The target, a lasso peptide biosynthesis B2 protein from a Xanthomonadales bacterium, presents a mixed surface. An oily strand region lies beside helices that carry polar and acidic groups, and loops with both charges border it. A binder must cover the oily part without stranding its own polar groups there, and must still suit the charged surroundings. The binder here was a nanobody, a single antibody domain that makes contact mainly through three loops, CDR1 to CDR3. Everything reported below, structures and outcomes alike, is a model-based prediction that no experiment has tested.

Target sequence: MNWHEKLLALLLLPKARNHIVLINKELESKPYDELLNNTYNHPIKKQSLESIVKAYFWASRLLEKGSCLPRSIALFQHLRAVGYEVEHKFGVNKNDSKLAAHAWVEYNGNPLNESADLRKKFTVMD

Starting nanobody: QVQLVESGGGLVQAGGSLRLSCAASGSDSIGILTGWYRQAPGKQRELVAAISSGGRTNYADSVKGRFTLSRDNAKNTVYLQMNSLKPEDTAVYYCNVLITGGYWGQGTQVTVSS

Structure prediction before any mutation:
Amino acid sequence: MNWHEKLLALLLLPKARNHIVLINKELESKPYDELLNNTYNHPIKKQSLESIVKAYFWASRLLEKGSCLPRSIALFQHLRAVGYEVEHKFGVNKNDSKLAAHAWVEYNGNPLNESADLRKKFTVMD
Amino acid sequence: QVQLVESGGGLVQAGGSLRLSCAASGSDSIGILTGWYRQAPGKQRELVAAISSGGRTNYADSVKGRFTLSRDNAKNTVYLQMNSLKPEDTAVYYCNVLITGGYWGQGTQVTVSS
Repeated sequence: MNWHEKLLALLLLPKARNHIVLINKELESKPYDELLNNTYNHPIKKQSLESIVKAYFWASRLLEKGSCLPRSIALFQHLRAVGYEVEHKFGVNKNDSKLAAHAWVEYNGNPLNESADLRKKFTVMD
Repeated sequence: QVQLVESGGGLVQAGGSLRLSCAASGSDSIGILTGWYRQAPGKQRELVAAISSGGRTNYADSVKGRFTLSRDNAKNTVYLQMNSLKPEDTAVYYCNVLITGGYWGQGTQVTVSS
């Protein structure tokens, strides 16, 4: 990620944080399909994919309880709103006795900012 | 955090069947992905079955073909139908929302006698 993309990610950070907090609250009362179909209000101007992804992952870490579900839904909404064709995915991993589920976003079949072995470990449940 | 309530456990002979229920209370949701875990004495809690809001299921190999998950969205409840039970299925069974995680309940004891 180049210097300009890092700067854009920093500028997006407060909005990304607020968006994740909103989605986390909405998950208490709204079904998943409704959240995926909601229109996210954002400037139409195209933004760097890497900058947006970085902003949401940084914002999630600042929230200390960064759950992958509200982060991934908020990220999905933002990326779709600026024109990226993305999919929201979730799945289970049977090899771990702890929390063995994950949610993420894919662009062109590629999990965004996820471990390289994600698709080996998780069975998609969408 | 969400807390779900388990019920339906009991004592059954090998080869028998039980149906466990997992219900959300009040305004809580069973979530997009809900799972059943079990913990046998001296062992770690393991995920045995999961069901998505769309009804897609996944099963641990040890229970595949014998256990069936189903979901009743109107009742906000997930059911685990356990057939052909074996003594090794003896455990405390817990349900929880996956991904975000909820509070663990007390679970429901399943005991399979030979």

Residues are numbered sequentially along each chain. In the starting design, CDR1 placed Ile32 on the target's Tyr32, Leu69 and Phe90, and Leu33 on Phe90, Val92 and Met125. From CDR2, Ser52, Arg56 and Asn58 all reached Met125. In CDR3, Leu98 lay on Ala101, Ile99 on Leu69, Ala101 and Ala103, and Thr100 on Leu69. This design was the first incumbent.

### Mutant 1: leucine in place of Arg56

This CDR2 replacement was computed to be strongly unfavorable, and the incumbent stayed. Arg56 had lain against the target's Met125. With leucine, the model settled on no reliable placement, so there were no new contacts to read. The old contact alone does not explain so large a loss, since leucine could in principle also meet methionine.

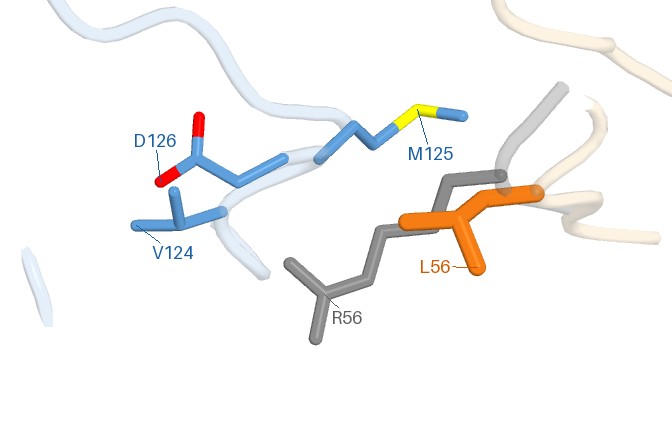
Leucine in place of Arg56, with the old side chain in gray, the new one in orange and the target's Val124, Met125 and Asp126 in blue. In every panel, a dashed line is a polar contact in that particular model; the text counts only contacts that most of the models share.

### Mutant 2: isoleucine in place of Leu33

Predicted affinity fell with this CDR1 replacement, and the incumbent was kept. Leu33 had covered the target's Phe90, Val92 and Met125; isoleucine kept Phe90 and Met125 but lost Val92, and the whole pose shifted. The two side chains are equally oily, so the difference probably lay in shape.

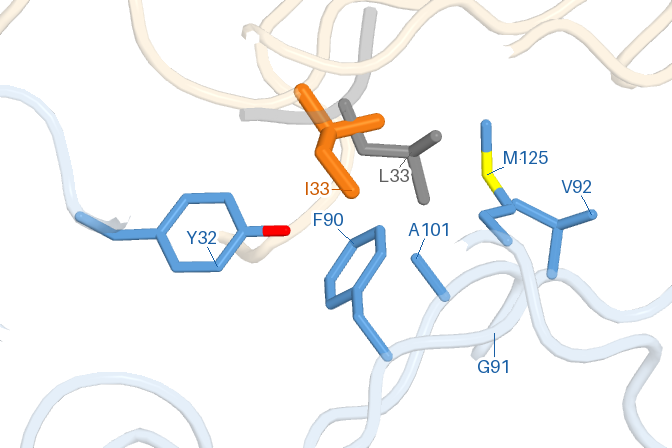
Isoleucine in place of Leu33, near the target's Phe90, Val92 and Met125.

### Mutant 3: tyrosine in place of Ala50

The model made this mutant far less likely to bind, so the incumbent was unchanged. Ala50, in CDR2, had only grazed the target's Val92 and Met125. No dependable pose emerged with tyrosine. A plausible reason is size: a large ring had to fit where a very small side chain had been.

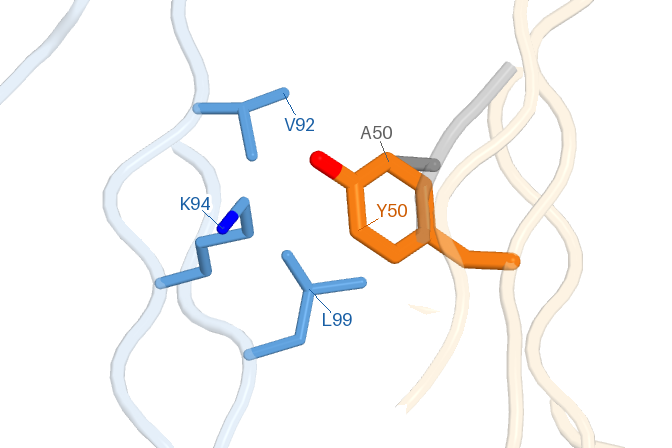
Tyrosine in place of Ala50, with the target's Val92, Lys94 and Leu99.

### Mutant 4: valine in place of Asn58 and arginine in place of Ile99

Together these replacements improved predicted binding, and the double mutant became the incumbent. In CDR2, Asn58 had touched the target's Val92 and Met125; Val58 kept only Met125. In CDR3, Ile99 left Leu69, Ala101 and Ala103, while Arg99 hydrogen-bonded to the side chain and backbone of Asn24 and lay on Leu27. The pose shifted, and the binder's Ser27 gained a hydrogen bond to the backbone of Glu28. Arginine's positive charge probably suited this polar, acidic edge, but the pair was not tested separately.

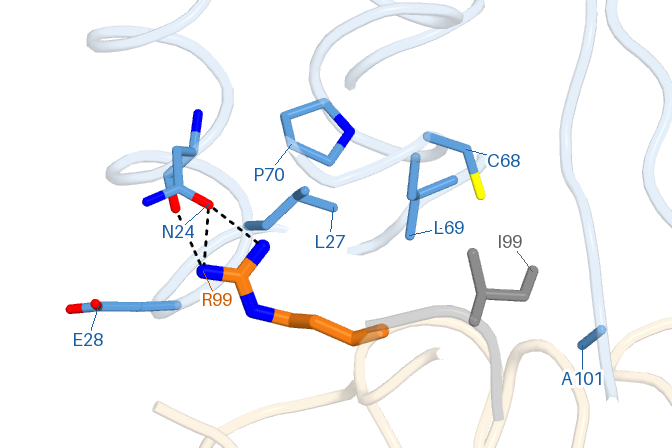
Arginine in place of Ile99, near the target's Asn24, Leu27 and Glu28.

### Mutant 5: isoleucine in place of Leu98 and proline in place of Arg99

This CDR3 pair was computed to be highly unfavorable and was not carried forward. In the incumbent, Leu98 lay across the target's Leu69, Phe90, Ala101, His102 and Ala103; Ile98 only brushed Phe90 and Ala101. Pro99 gave up the hydrogen bonds to Asn24 and sat on Leu69 instead. The loss probably reflects both the thinner oily contact and the missing charge, in shares that cannot be separated.

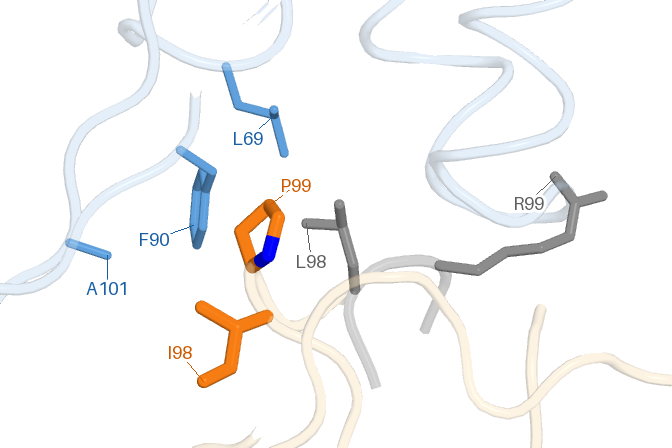
Isoleucine in place of Leu98 and proline in place of Arg99, with the old binder laid onto the new pose beside the target's Leu69, Phe90 and Ala101.

### Mutant 6: lysine in place of Arg99

Predicted binding was essentially unchanged, and the incumbent remained. Lys99 lost Arg99's hydrogen bonds to Asn24 and only skimmed the target's Leu27, Glu28 and Leu69; Ser27 also lost its bond to the backbone of Glu28. Because lysine keeps the positive charge, the result suggests that charge near Glu28 mattered more than those particular hydrogen bonds.

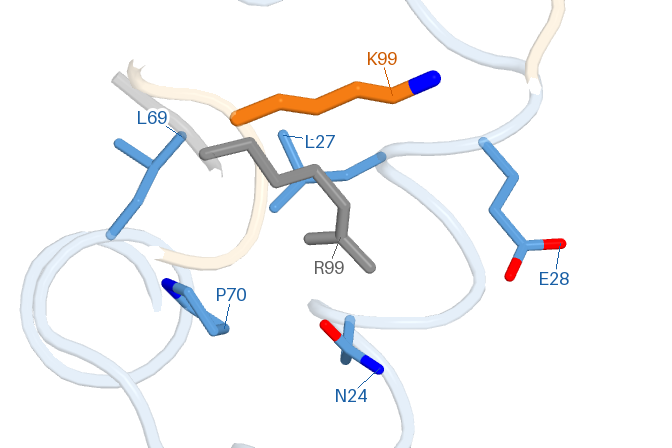
Lysine in place of Arg99, with the target's Asn24, Leu27, Glu28 and Leu69.

### Mutant 7: tyrosine in place of Leu33

By the model, this mutant was much less likely to bind, and the incumbent held. Leu33 had lain on the target's Phe90, Gly91, Val92 and Met125. Tyr33 kept Phe90 and Val92 and added Ala101, but lost Gly91 and Met125. Nearby, Ala50 let go of Val92, and Arg99 lost its hydrogen bond to the backbone of Asn24. The larger ring was probably a poor fit in the space leucine had filled.

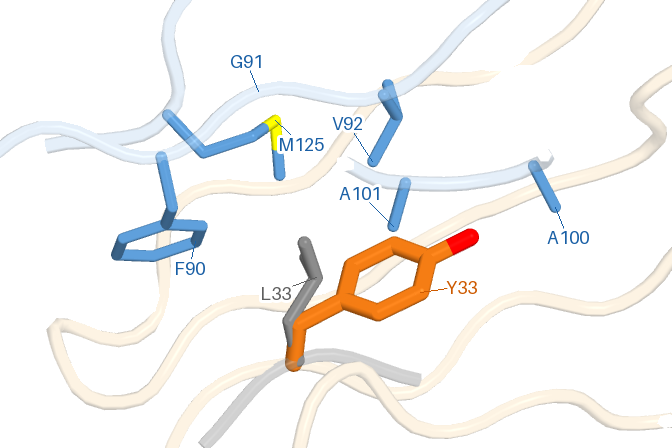
Tyrosine in place of Leu33, among the target's Phe90, Gly91, Val92, Ala101 and Met125.

### Mutant 8: leucine in place of Ile51

Predicted affinity rose with this CDR2 replacement, and the mutant became the incumbent. The side chain itself offered little explanation: Ile51 and Leu51 both only grazed the target's Met125. Elsewhere, the binder's framework gained contact with Asp96, through Gln44 and through a backbone-to-backbone hydrogen bond from Arg45. Whether those changes account for the gain is unclear.

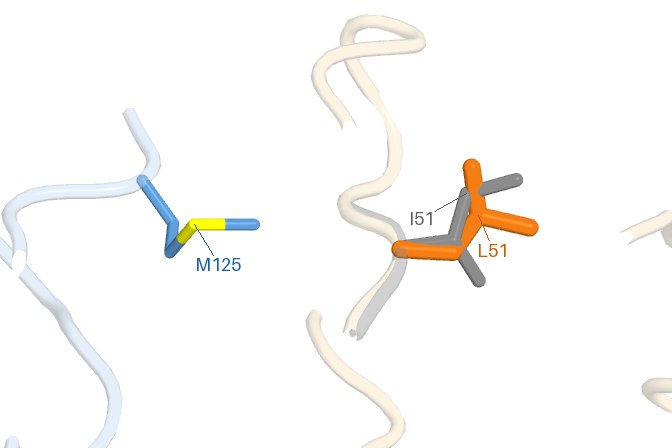
Leucine in place of Ile51, with the target's Met125.

### Mutant 9: histidine in place of Leu33

Predicted binding was severely reduced, and the incumbent stayed in place. His33 gained hydrogen bonds to the target's Tyr32 and to the backbone of Met125, and still touched Phe90 and Met125, but it lost Gly91 and Val92, and the pose was a different one. New polar bonds did not make up for leucine's oily contact, probably because this patch is itself largely oily.

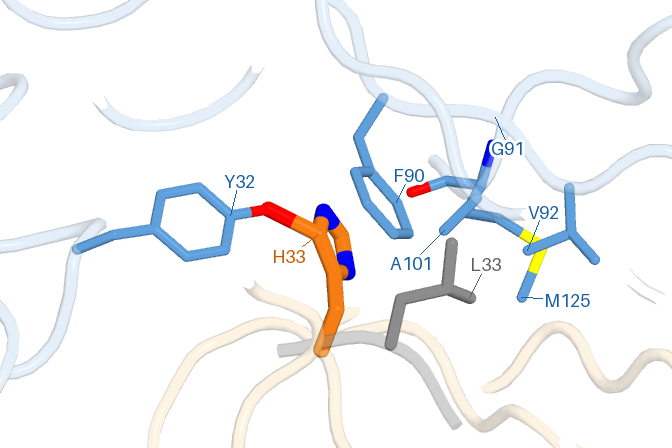
Histidine in place of Leu33, with the target's Tyr32, Phe90, Gly91, Val92 and Met125.

### Mutant 10: glutamate in place of Leu51 and asparagine in place of Arg99

The double replacement was computed to be unfavorable, leaving the incumbent as it was. Glu51 grazed the target's Met125 just as Leu51 had. Asn99 dropped the hydrogen bonds to Asn24 and the contact with Leu27, and rested on Leu69. Losing the positive charge at 99 may have contributed, but this mutant alone could not separate the two changes.

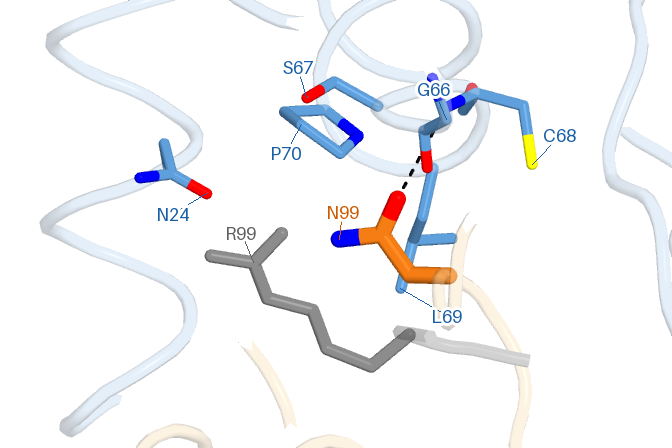
Asparagine in place of Arg99, with the old binder laid onto the new pose near the target's Asn24 and Leu69.

### Mutant 11: methionine in place of Ser52 and isoleucine in place of Ser53

This CDR2 pair lowered predicted affinity drastically and was set aside. Ser52 had touched the target's Phe90 and Met125 and hydrogen-bonded to the backbone of Met125; Met52 lay on Tyr32 and Phe90 without that bond. Ser53 had made no steady contact, and Ile53 merely grazed Tyr32. The pose shifted, and the binder's Ile32 lost both Tyr32 and Phe90. The bulkier side chains probably crowded CDR1, though neither was tested alone.

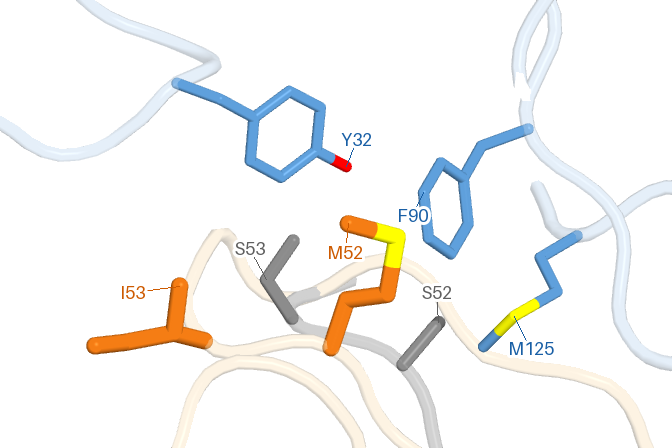
Methionine in place of Ser52 and isoleucine in place of Ser53, near the target's Tyr32, Phe90 and Met125.

### Mutant 12: glycine in place of Arg56

There was no real change in predicted binding, and the incumbent was retained. Arg56 had hydrogen-bonded to the backbone of the target's Val124 and lain on Met125; Gly56 barely met Met125, and Ser52 lost its bond to that residue's backbone. These contacts therefore seemed to add little to the prediction.

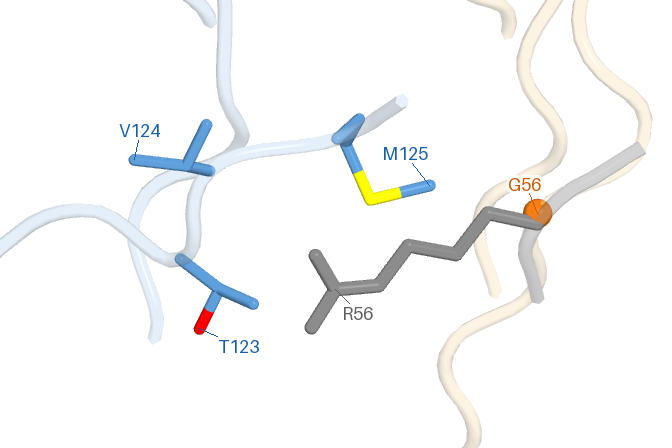
Glycine in place of Arg56, with the target's Thr123, Val124 and Met125.

### Mutant 13: serine in place of Gly102

The model favored this CDR3 replacement, and the mutant became the incumbent. Gly102 had just touched the target's Lys98, whereas Ser102 lay on Ala101. The binder's Thr100 gained backbone-to-backbone hydrogen bonds with Cys68 and Leu69 and a contact with Pro70. In exchange, Leu98 left Leu69, His102 and Ala103. The new backbone bonds probably outweighed that lost oily contact.

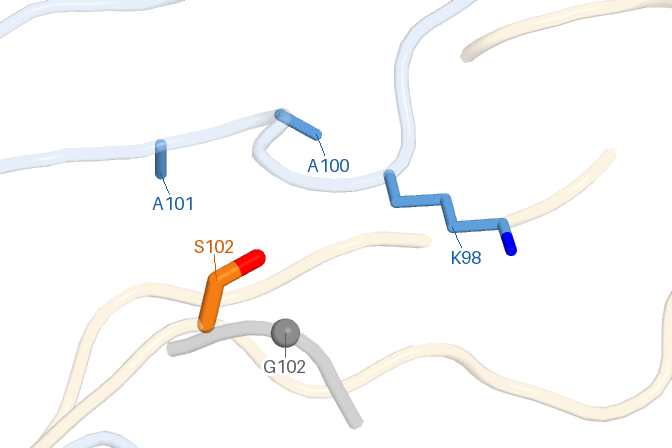
Serine in place of Gly102, with the target's Lys98, Ala100 and Ala101.

### Mutant 14: asparagine in place of Arg99

Predicted affinity dropped steeply, and the incumbent stood. By now Arg99 only grazed the target's Leu27, Glu28 and Leu69. Asn99 lay on Leu69, and Leu98 regained Leu69, His102 and Ala103, but Thr100 lost its backbone bonds to Cys68 and Leu69 and its contact with Pro70. Asparagine is polar but uncharged, so the missing positive charge near Glu28 is a likely factor.

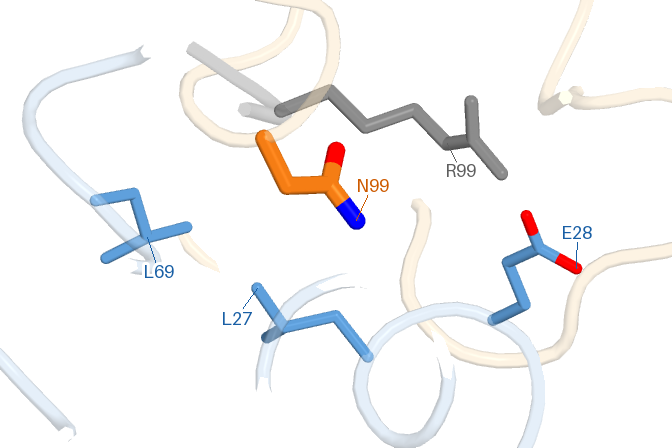
Asparagine in place of Arg99, beside the target's Leu27, Glu28 and Leu69.

### Mutant 15: arginine in place of Thr100

The prediction came out level with the incumbent, which was kept. Arg100 retained the backbone bonds with the target's Cys68 and Leu69 and the contact with Pro70, and added a hydrogen bond and packing to Asn24. With another positive charge already at Arg99, a second one perhaps brought little more.

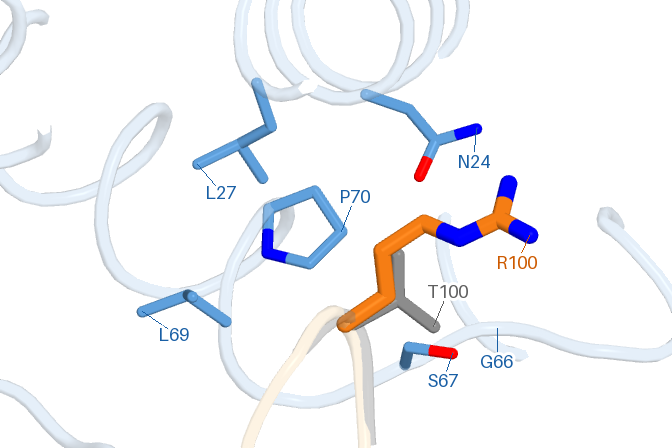
Arginine in place of Thr100, near the target's Asn24, Leu69 and Pro70.

### Mutant 16: leucine in place of Arg99

This mutant was less likely to bind, by the model, and did not displace the incumbent. Leu99 spread over the target's Leu69, Phe90, Ala101, His102 and Ala103, far more contact than Arg99 had made. The pose shifted, however, and Tyr37 lost its hydrogen bond to the backbone of Ala100, while Leu33 lost Gly91. Extra oily contact apparently did not repay the lost charge.

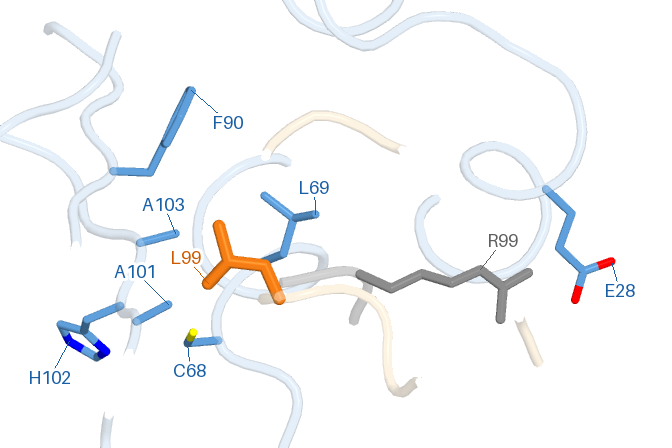
Leucine in place of Arg99, among the target's Leu69, Phe90, Ala101, His102 and Ala103.

### Mutant 17: isoleucine in place of Thr100

Predicted binding was reduced, and the incumbent was not replaced. Ile100 touched the target's Asn24 and Pro70 and kept the backbone bond with Leu69, but lost the one with Cys68; Ser102 also came away from Ala101. An oily side chain was probably less at home beside polar Asn24.

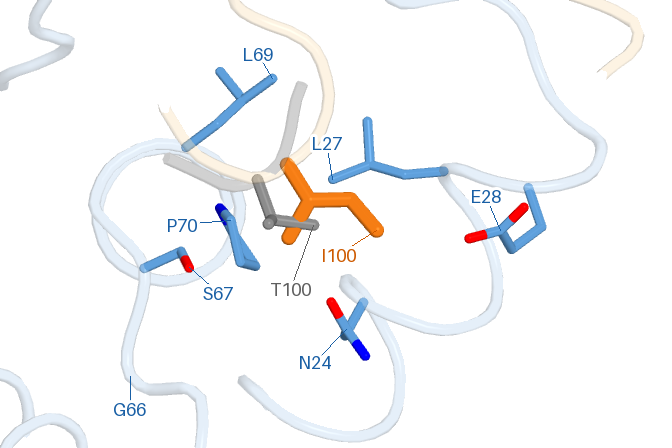
Isoleucine in place of Thr100, with the target's Asn24, Leu69 and Pro70.

### The best design and what the site favors

The best design overall was therefore the Gly102-to-serine mutant, which also carried Val58, Arg99 and Leu51. Its predicted affinity was far above that of the starting nanobody, and its modelled interface was confident.

Final nanobody: QVQLVESGGGLVQAGGSLRLSCAASGSDSIGILTGWYRQAPGKQRELVAALSSGGRTVYADSVKGRFTLSRDNAKNTVYLQMNSLKPEDTAVYYCNVLRTGSYWGQGTQVTVSS

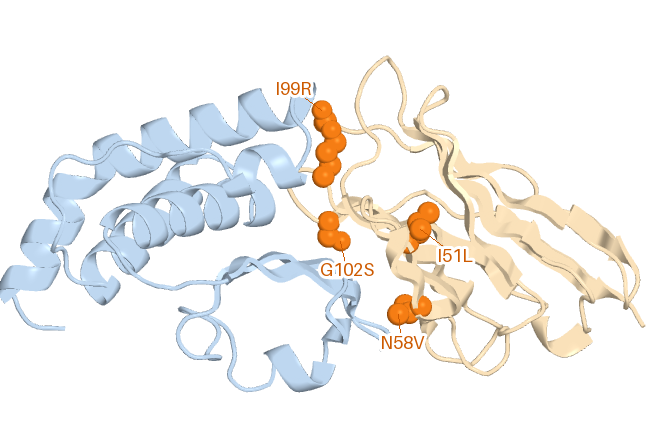
The whole final complex, with the target in pale blue, the binder in pale orange and the side chains that differ from the start as orange spheres.

The predictions favor an oily center with a positive charge at its edge. Position 33 wants leucine against Phe90, Gly91, Val92 and Met125: isoleucine was worse, and tyrosine and histidine much worse. Position 99 wants a positive charge near Glu28. Arginine and lysine were equivalent, while asparagine and leucine each lost ground alone, even when leucine made more contact.

At position 100, the backbone bonds to Cys68 and Leu69 appear valuable. Threonine and arginine served equally, and isoleucine did not. Serine at 102 was favored over glycine, and leucine at 51 over isoleucine, though the contacts explain the latter poorly. Position 50 should stay small. Position 56 tolerated arginine or glycine, but leucine is best avoided.

Some lessons remain tentative because replacements came together. Keeping leucine at 98 and small serines at 52 and 53 is the cautious choice, and the separate value of valine at 58 is unknown.